# Shaping a minibinder against an archaeal NusA

The target was the probable transcription termination protein NusA from the DPANN group, possibly a single domain of it.

Target sequence: MKLNNESIKLINLFEVLTGARVKDCYMNNDKVMFIVEHGDIRKVVSNNGSKIKKLEAMIKKKVKIVEYSDNIVEFLKSYVSPIKALSIEVNNEIVEIKVEDMRERGILIGRDRKNLDSLKNITKKYFNVENIKVI

Starting 75-residue binder: SPVPLILLVVEGAKSGKKGREIIKKEFRAKVEKVSLKQQRELLAVTKGIAEDIDNPKHKSTFEQFAKVIKDVTGQ

Backbone model:
């Protein structure tokens, strides 16, 4: 199980603060990611994201919000935001995310492939995917 | 850090009336044990969250817990 009592309490705080429904929560020392149910993103980002900034200050972590979708392409579009992929294509359970330049590619992959590995691990929890490539 | 005490307020917001009253007593006891500076910080944070909450029961709960802090601090 990847959830613990601390994650559950943070989920409850987030839901009370925003009114959004949380599908899942992924946390490390520096960051927390909330996957919110489809349709609830507007509740989170109202007022220029002021709720999220207050939450970040309180918990001393960066907060990332991803809107869940049953459509893998829409899920990935939300996940990689604010990067706007040129295309996201799925062939034989291999996802290819095309970005505009090497700078965006570097951001998506991250140092030591940390960001790409997280993207793969999280996406595989919801979708049948063999691999994800950034091109 | 005010986070442990804020999490009690959240638990109160998600509780029924009887549970919330039990949590208020625990919350008051813990607020009494922290410094005046920490009490003032907690009050500011609790009131700030209440302003952001749309759900009226949750908003009211945060306001009730803010009143507990004010009573303890004499503000």
């Amino acid at each position: 199980m990847k959830l613990n009592n601390e994650s559950i309490k943070l989920i409850n705080l987030f839901e009370v603060l925003t009114g959004a429904r949380v599908k899942d929560c992924y946390m490390n020392n520096d960051k927390v990611m909330f996957i919110v149910e489809h349709g609830d993103i507007r509740k989170v980002v109202s007022n220029n994201g002021s709720k999220i900034k207050k939450l970040e200050a309180m918990i001393k972590k960066k907060v990332k919000i991803v809107e869940y979708s049953d459509n893998i392409v829409e899920f990935l579009k939300s996940y990689v935001s604010p990067i706007k992929a040129l295309s996201i294509e799925v062939n034989n359970e291999i996802v290819e995310i095309k970005v505009e330049d090497m700078r965006e590619r570097g951001i998506l992959i991250g140092r030591d492939r940390k960001n790409l590995d997280s993207l793969k691990n999280i996406t595989k929890k919801y979708f049948n995917v063999e691999n994800i490539k950034v091109i | 850090s005010p986070v442990p005490l804020i999490l009690l307020v959240v638990e109160g917001a998600k509780s029924g009336k009887k549970g919330r009253e039990i949590i208020k007593k625990e919350f008051r006891a813990k607020v009494e044990k922290v410094s005046l500076k920490q009490q003032r910080e907690l009050l500011a944070v609790t009131k700030g969250i209440a302003e952001d909450i749309d759900n009226p029961k949750h908003k009211s709960t945060f306001e009730q817990f803010a009143k507990v802090i004010k009573d303890v601090t004499g503000q």

The site lay on target helices, with hydrophobic Leu13, Val16 and Met58 flanked by polar Asn12 and Glu15 and by Lys9, Lys51 and Lys54. All structures and outcomes below are model predictions, plausible but never measured.

## Trial 1: V3L

V3L, in the binder's first helix, strengthened predicted binding. Valine had rested on the target's Met58, whereas leucine reached Ile59, and its extra length probably suited this hydrophobic patch. This design became the current lead.

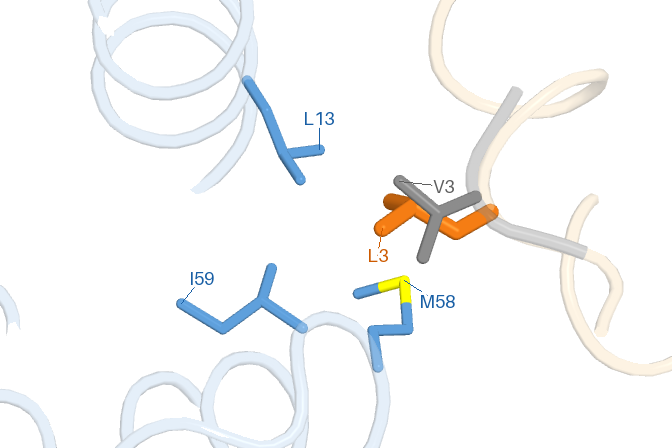
V3L near target Leu13, Met58 and Ile59, with the old side chain gray, the new one orange and target residues blue. Each close-up shows one of several predicted models, with close polar atoms joined by dashes; a bond that most other predictions lack is treated as absent in the text.

## Trial 2: I49E, I53L, H58N

With I49E, I53L and H58N, predicted binding was far weaker. Binder Glu49, in helix 3, placed a charge against the target's hydrophobic Leu17 and Met58, a plausible but unisolated cause. Loop residue 53 switched from target Val16 to Leu17, while Asn58 in helix 4 stayed on Val16.

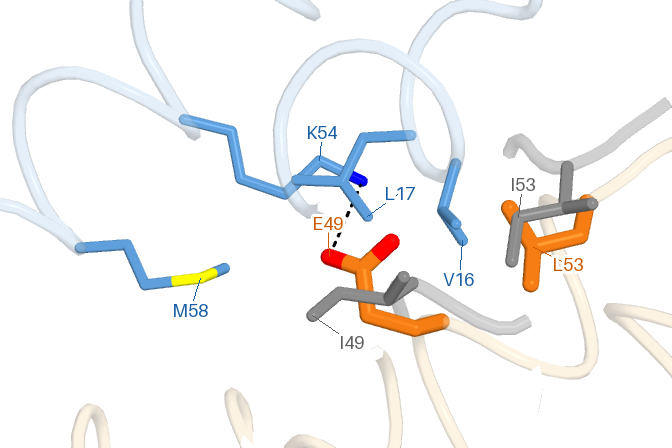
I49E and I53L beside target Val16, Leu17, Lys54 and Met58.

## Trial 3: I6L

I6L had a negative predicted effect. Both side chains, projecting from helix 1, only grazed the target's Leu13 and Met58, so the contacts do not explain the loss.

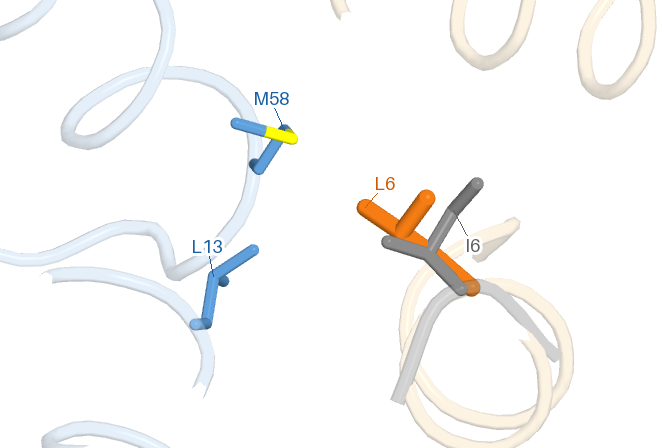
I6L beside target Leu13 and Met58.

## Trial 4: L3D, G48V, D52E

Combining L3D, G48V and D52E weakened predicted binding greatly. Charged Asp3 gave up leucine's hydrophobic contact with target Ile59, and binder Leu7 left target Leu13. In helix 3, Val48 leaned on the target's Lys54, while Glu52 kept the Lys54 salt bridge and traded a backbone hydrogen bond to Lys51 for a hydrogen bond to Ser50. The new contacts apparently could not offset the losses.

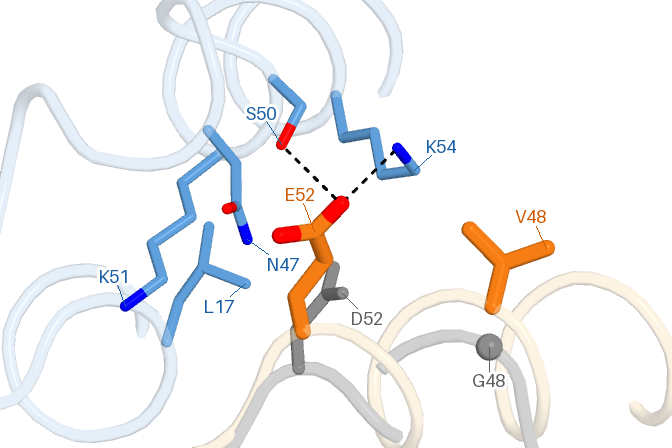
D52E and G48V near target Leu17, Ser50, Lys51 and Lys54.

## Trial 5: V10K, A13G, I49A

The predicted effect of V10K, A13G and I49A was strongly negative, and the model could not place the binder reliably. Val10, in helix 1, had nestled against target Asn12 and Leu13, an awkward place for a long, charged lysine. Glycine may also have loosened that helix, and Ala49 removed most of the side chain that had met target Met58.

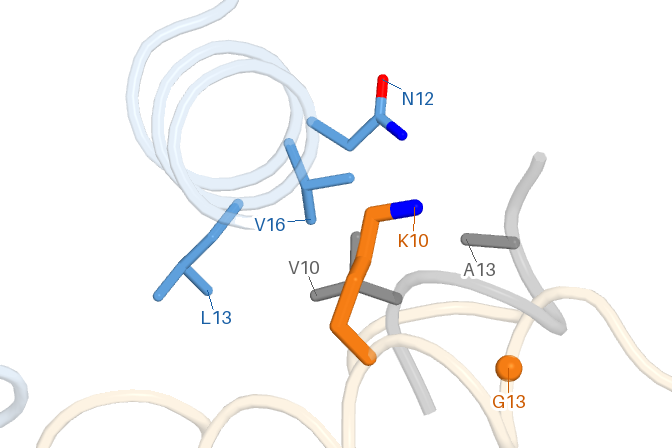
V10K and A13G near target Asn12, Leu13 and Val16.

## Trial 6: I53S

I53S left predicted binding weaker. The loop isoleucine had covered target Val16, but small, polar serine made no lasting contact. Binder Lys14 also lost Val16, and Ile49 shifted from target Met58 to Leu17, suggesting that the isoleucine helped seat its neighbors.

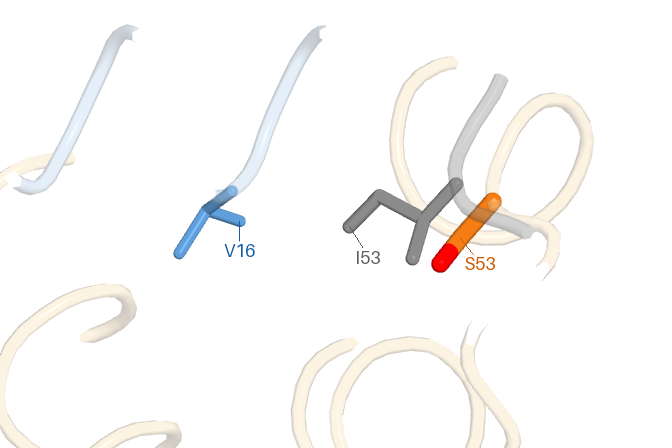
I53S beside target Val16.

## Trial 7: F62I

F62I, in helix 4, reduced predicted binding. The phenylalanine ring had lain against target Val16, which the shorter isoleucine only brushed. Binder Val10 picked up Val16, but apparently did not make up for the ring.

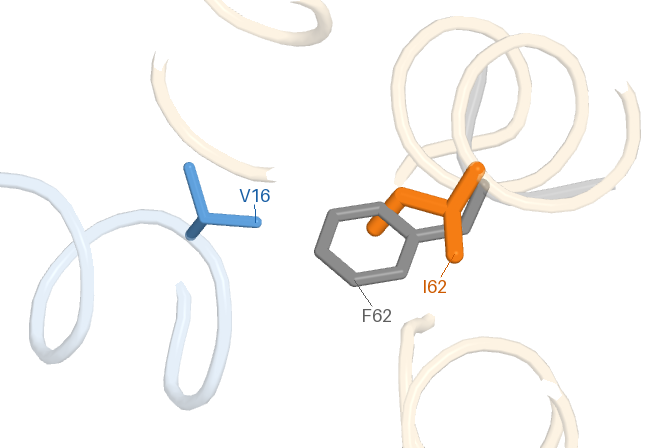
F62I beside target Val16.

## Trial 8: V10L, K14M, D52N

After V10L, K14M and D52N, predicted binding fell sharply, and no trustworthy arrangement of the complex emerged. The edits removed the charges that had paired binder Lys14 with target Glu15 and binder Asp52 with target Lys54. Leu10 may also have crowded the target's Asn12 and Leu13, but these effects could not be separated.

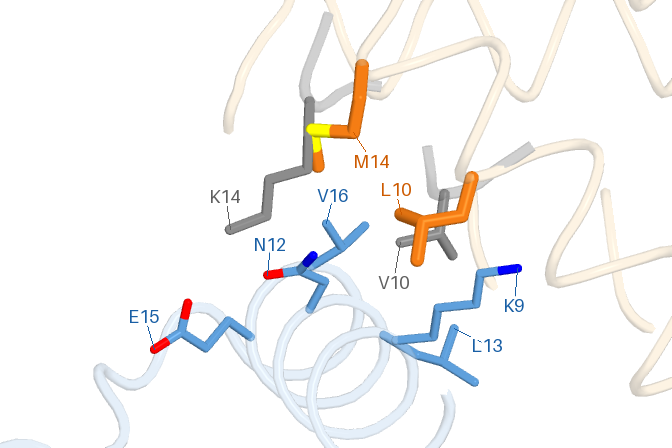
V10L and K14M near target Asn12, Leu13, Glu15 and Val16.

## Trial 9: L3A, G48W, D52E

Together, L3A, G48W and D52E had a negative predicted effect. Ala3 touched target Met58 instead of Ile59. Bulky Trp48 spread over the target's Leu17, Lys51 and Lys54, while the salt bridge from binder position 52 moved from Lys54 to Lys51. Covering more surface did not ensure a better fit.

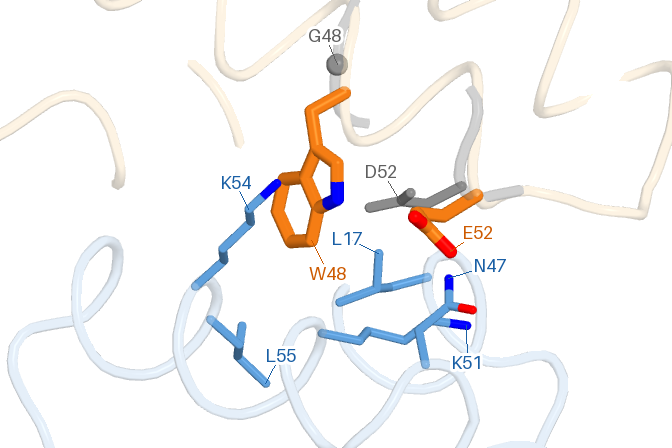
D52E and G48W near target Leu17, Lys51 and Lys54.

## Trial 10: P2D

P2D left predicted binding essentially unchanged. Neither residue, at the start of helix 1, engaged the target consistently, which probably explains why a charge was tolerated. The edit was not kept.

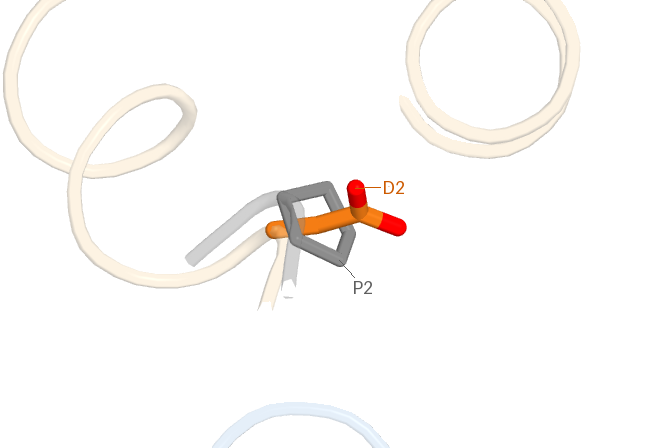
P2D, with no target residue close enough to be drawn.

## Trial 11: F62M

For F62M, the predicted effect was negative. Flexible methionine failed to hold the ring's contact with target Val16, although binder Val10 again reached that residue. As with isoleucine, hydrophobicity alone seemed insufficient.

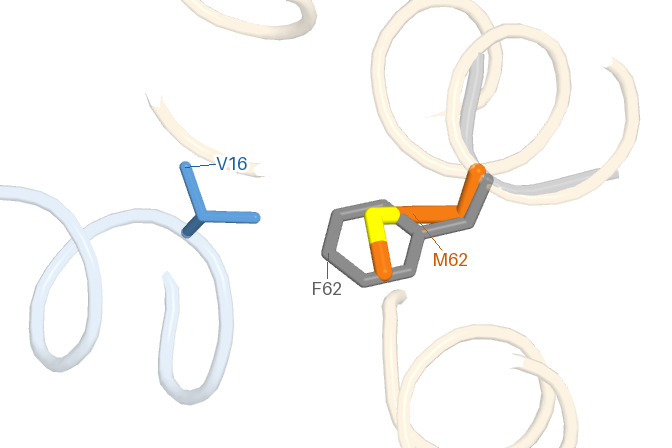
F62M beside target Val16.

## Trial 12: L7A, I49M, F62A

L7A, I49M and F62A gave weaker predicted binding. Met49 preserved the contact with target Met58, but Ala7 in helix 1 lost the target's Lys9 and Leu13, and Ala62 lost Val16. The stripped hydrophobic surface was the likely cost.

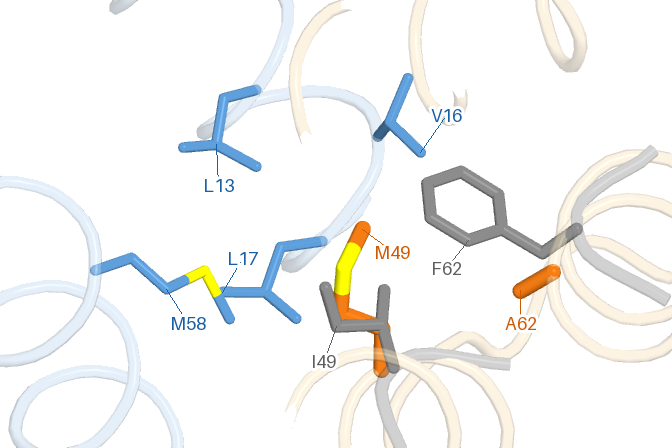
I49M and F62A near target Leu13, Val16, Leu17 and Met58.

## Trial 13: I49L

The predicted effect of I49L was neutral. Leucine retained target Met58 and added Leu17, suggesting that this patch accepted hydrophobic side chains of different shapes. The current lead stayed as it was.

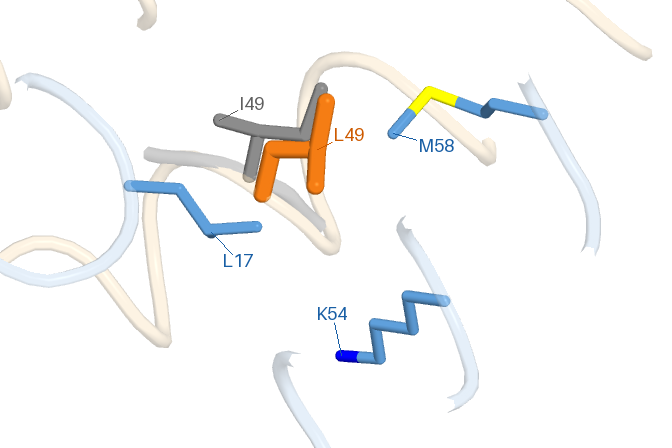
I49L near target Leu17, Lys54 and Met58.

## Trial 14: L7F, K14R, I49F

With L7F, K14R and I49F, predicted binding was stronger. Phe7 added target Leu10 to the existing Lys9 and Leu13 contacts, and Phe49 extended from target Met58 to Leu17 and Lys54. Arg14 stayed against the target's Asn12 and Val16 but lacked the Glu15 salt bridge. Binder Val10 and Ala13 settled onto target Val16 as Ile53 left it.

Broader hydrophobic coverage may have produced the gain, though no single edit could be credited. All three were carried forward in the current lead.

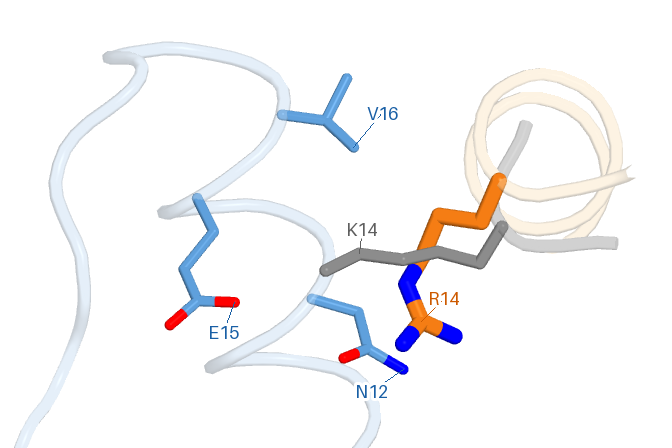
K14R near target Asn12, Glu15 and Val16.

## Trial 15: F49V

F49V made little difference to predicted binding. Valine kept target Met58 but gave up Leu17 and Lys54, so the ring at 49 was probably not essential to the preceding gain. The current lead retained Phe49.

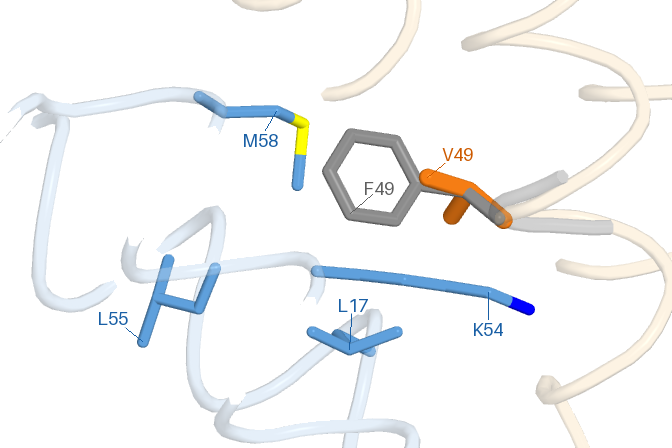
F49V near target Leu17, Lys54 and Met58.

## Trial 16: A13R

A13R, in helix 1, had a large negative predicted effect. Arginine still touched target Val16, but binder Arg14 lost that contact, and binder Glu51 lost its salt bridge to target Lys54. A long, charged side chain probably disturbed the close fit that alanine allowed, despite a new hydrogen bond from binder His58 to the Val16 backbone.

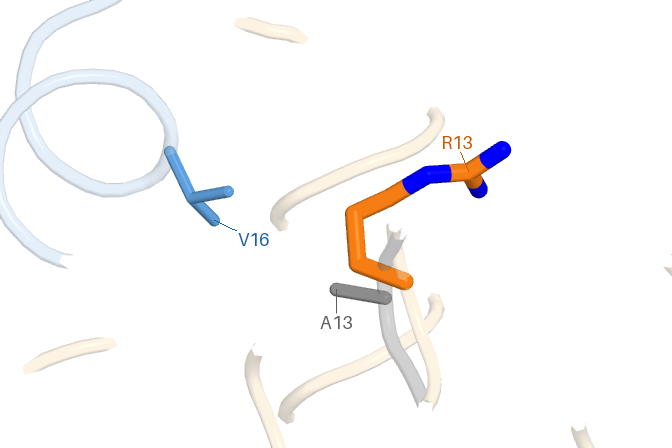
A13R beside target Val16.

## Trial 17: R14Q, F49Y, I53W

R14Q, F49Y and I53W made predicted binding much weaker. Gln14 stayed on the target's Asn12 and Val16, but Tyr49 lost Lys54, and Trp53 lost the Leu17 contact that isoleucine had made in the current lead. Binder Gly48 and Glu51 also lost their polar links to target Lys54, as did Asp52 to Ser50. The bulkier side chains may have displaced helix 3.

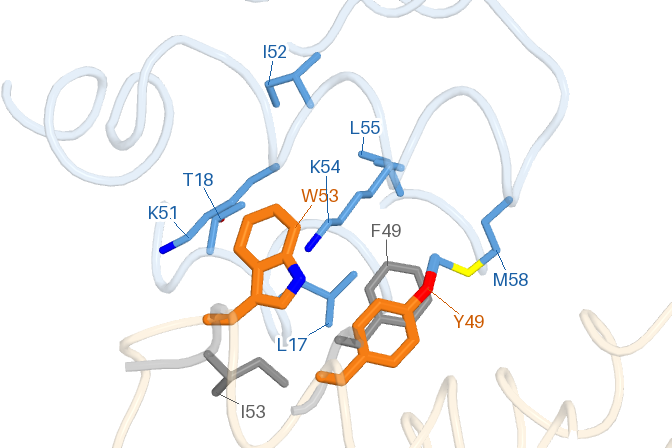
F49Y and I53W near target Leu17, Lys51, Lys54 and Met58.

## The final design

The best design came from trial 14 and carried V3L, L7F, K14R and I49F. Its predicted binding was far stronger than that of the starting binder, and its interface was modelled with confidence.

Final sequence: SPLPLIFLVVEGARSGKKGREIIKKEFRAKVEKVSLKQQRELLAVTKGFAEDIDNPKHKSTFEQFAKVIKDVTGQ

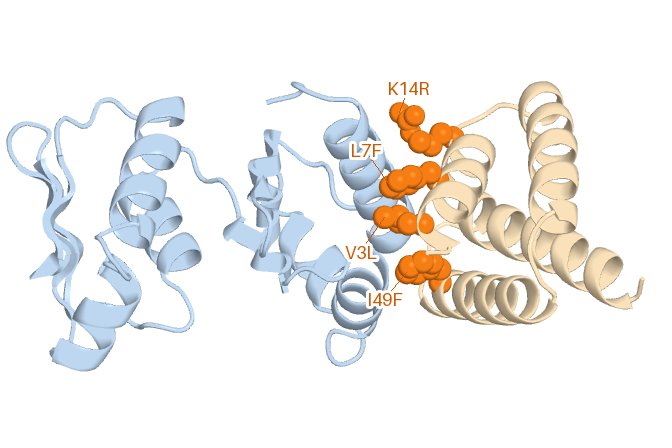
The final complex, with the target pale blue, the binder pale orange and side chains that differ from the start as orange spheres.

## What this target wants

The predictions favor hydrophobic side chains along the binder's first helix: Leu3 against target Met58 and Ile59, Ile6 against Leu13 and Met58, and Phe7 over Lys9, Leu10 and Leu13. Around target Val16, they favor compact Val10 and Ala13, Arg14 alongside, and the ring of Phe62. Binder position 53 suits isoleucine, ending up against target Leu17, while position 49 accepts several hydrophobic shapes facing Met58.

At the polar edge, the favored design pairs binder Glu51 and Asp52 with target Lys54, and Asp54 with Lys51, while keeping Gly48.

The predictions argue against arginine at binder position 13, serine at 53, leucine at 6 and replacing Phe62. More tentatively, because these edits came only in combinations, they disfavor charges at 3, 10 and 49 and extra bulk at 10, 48 and 53.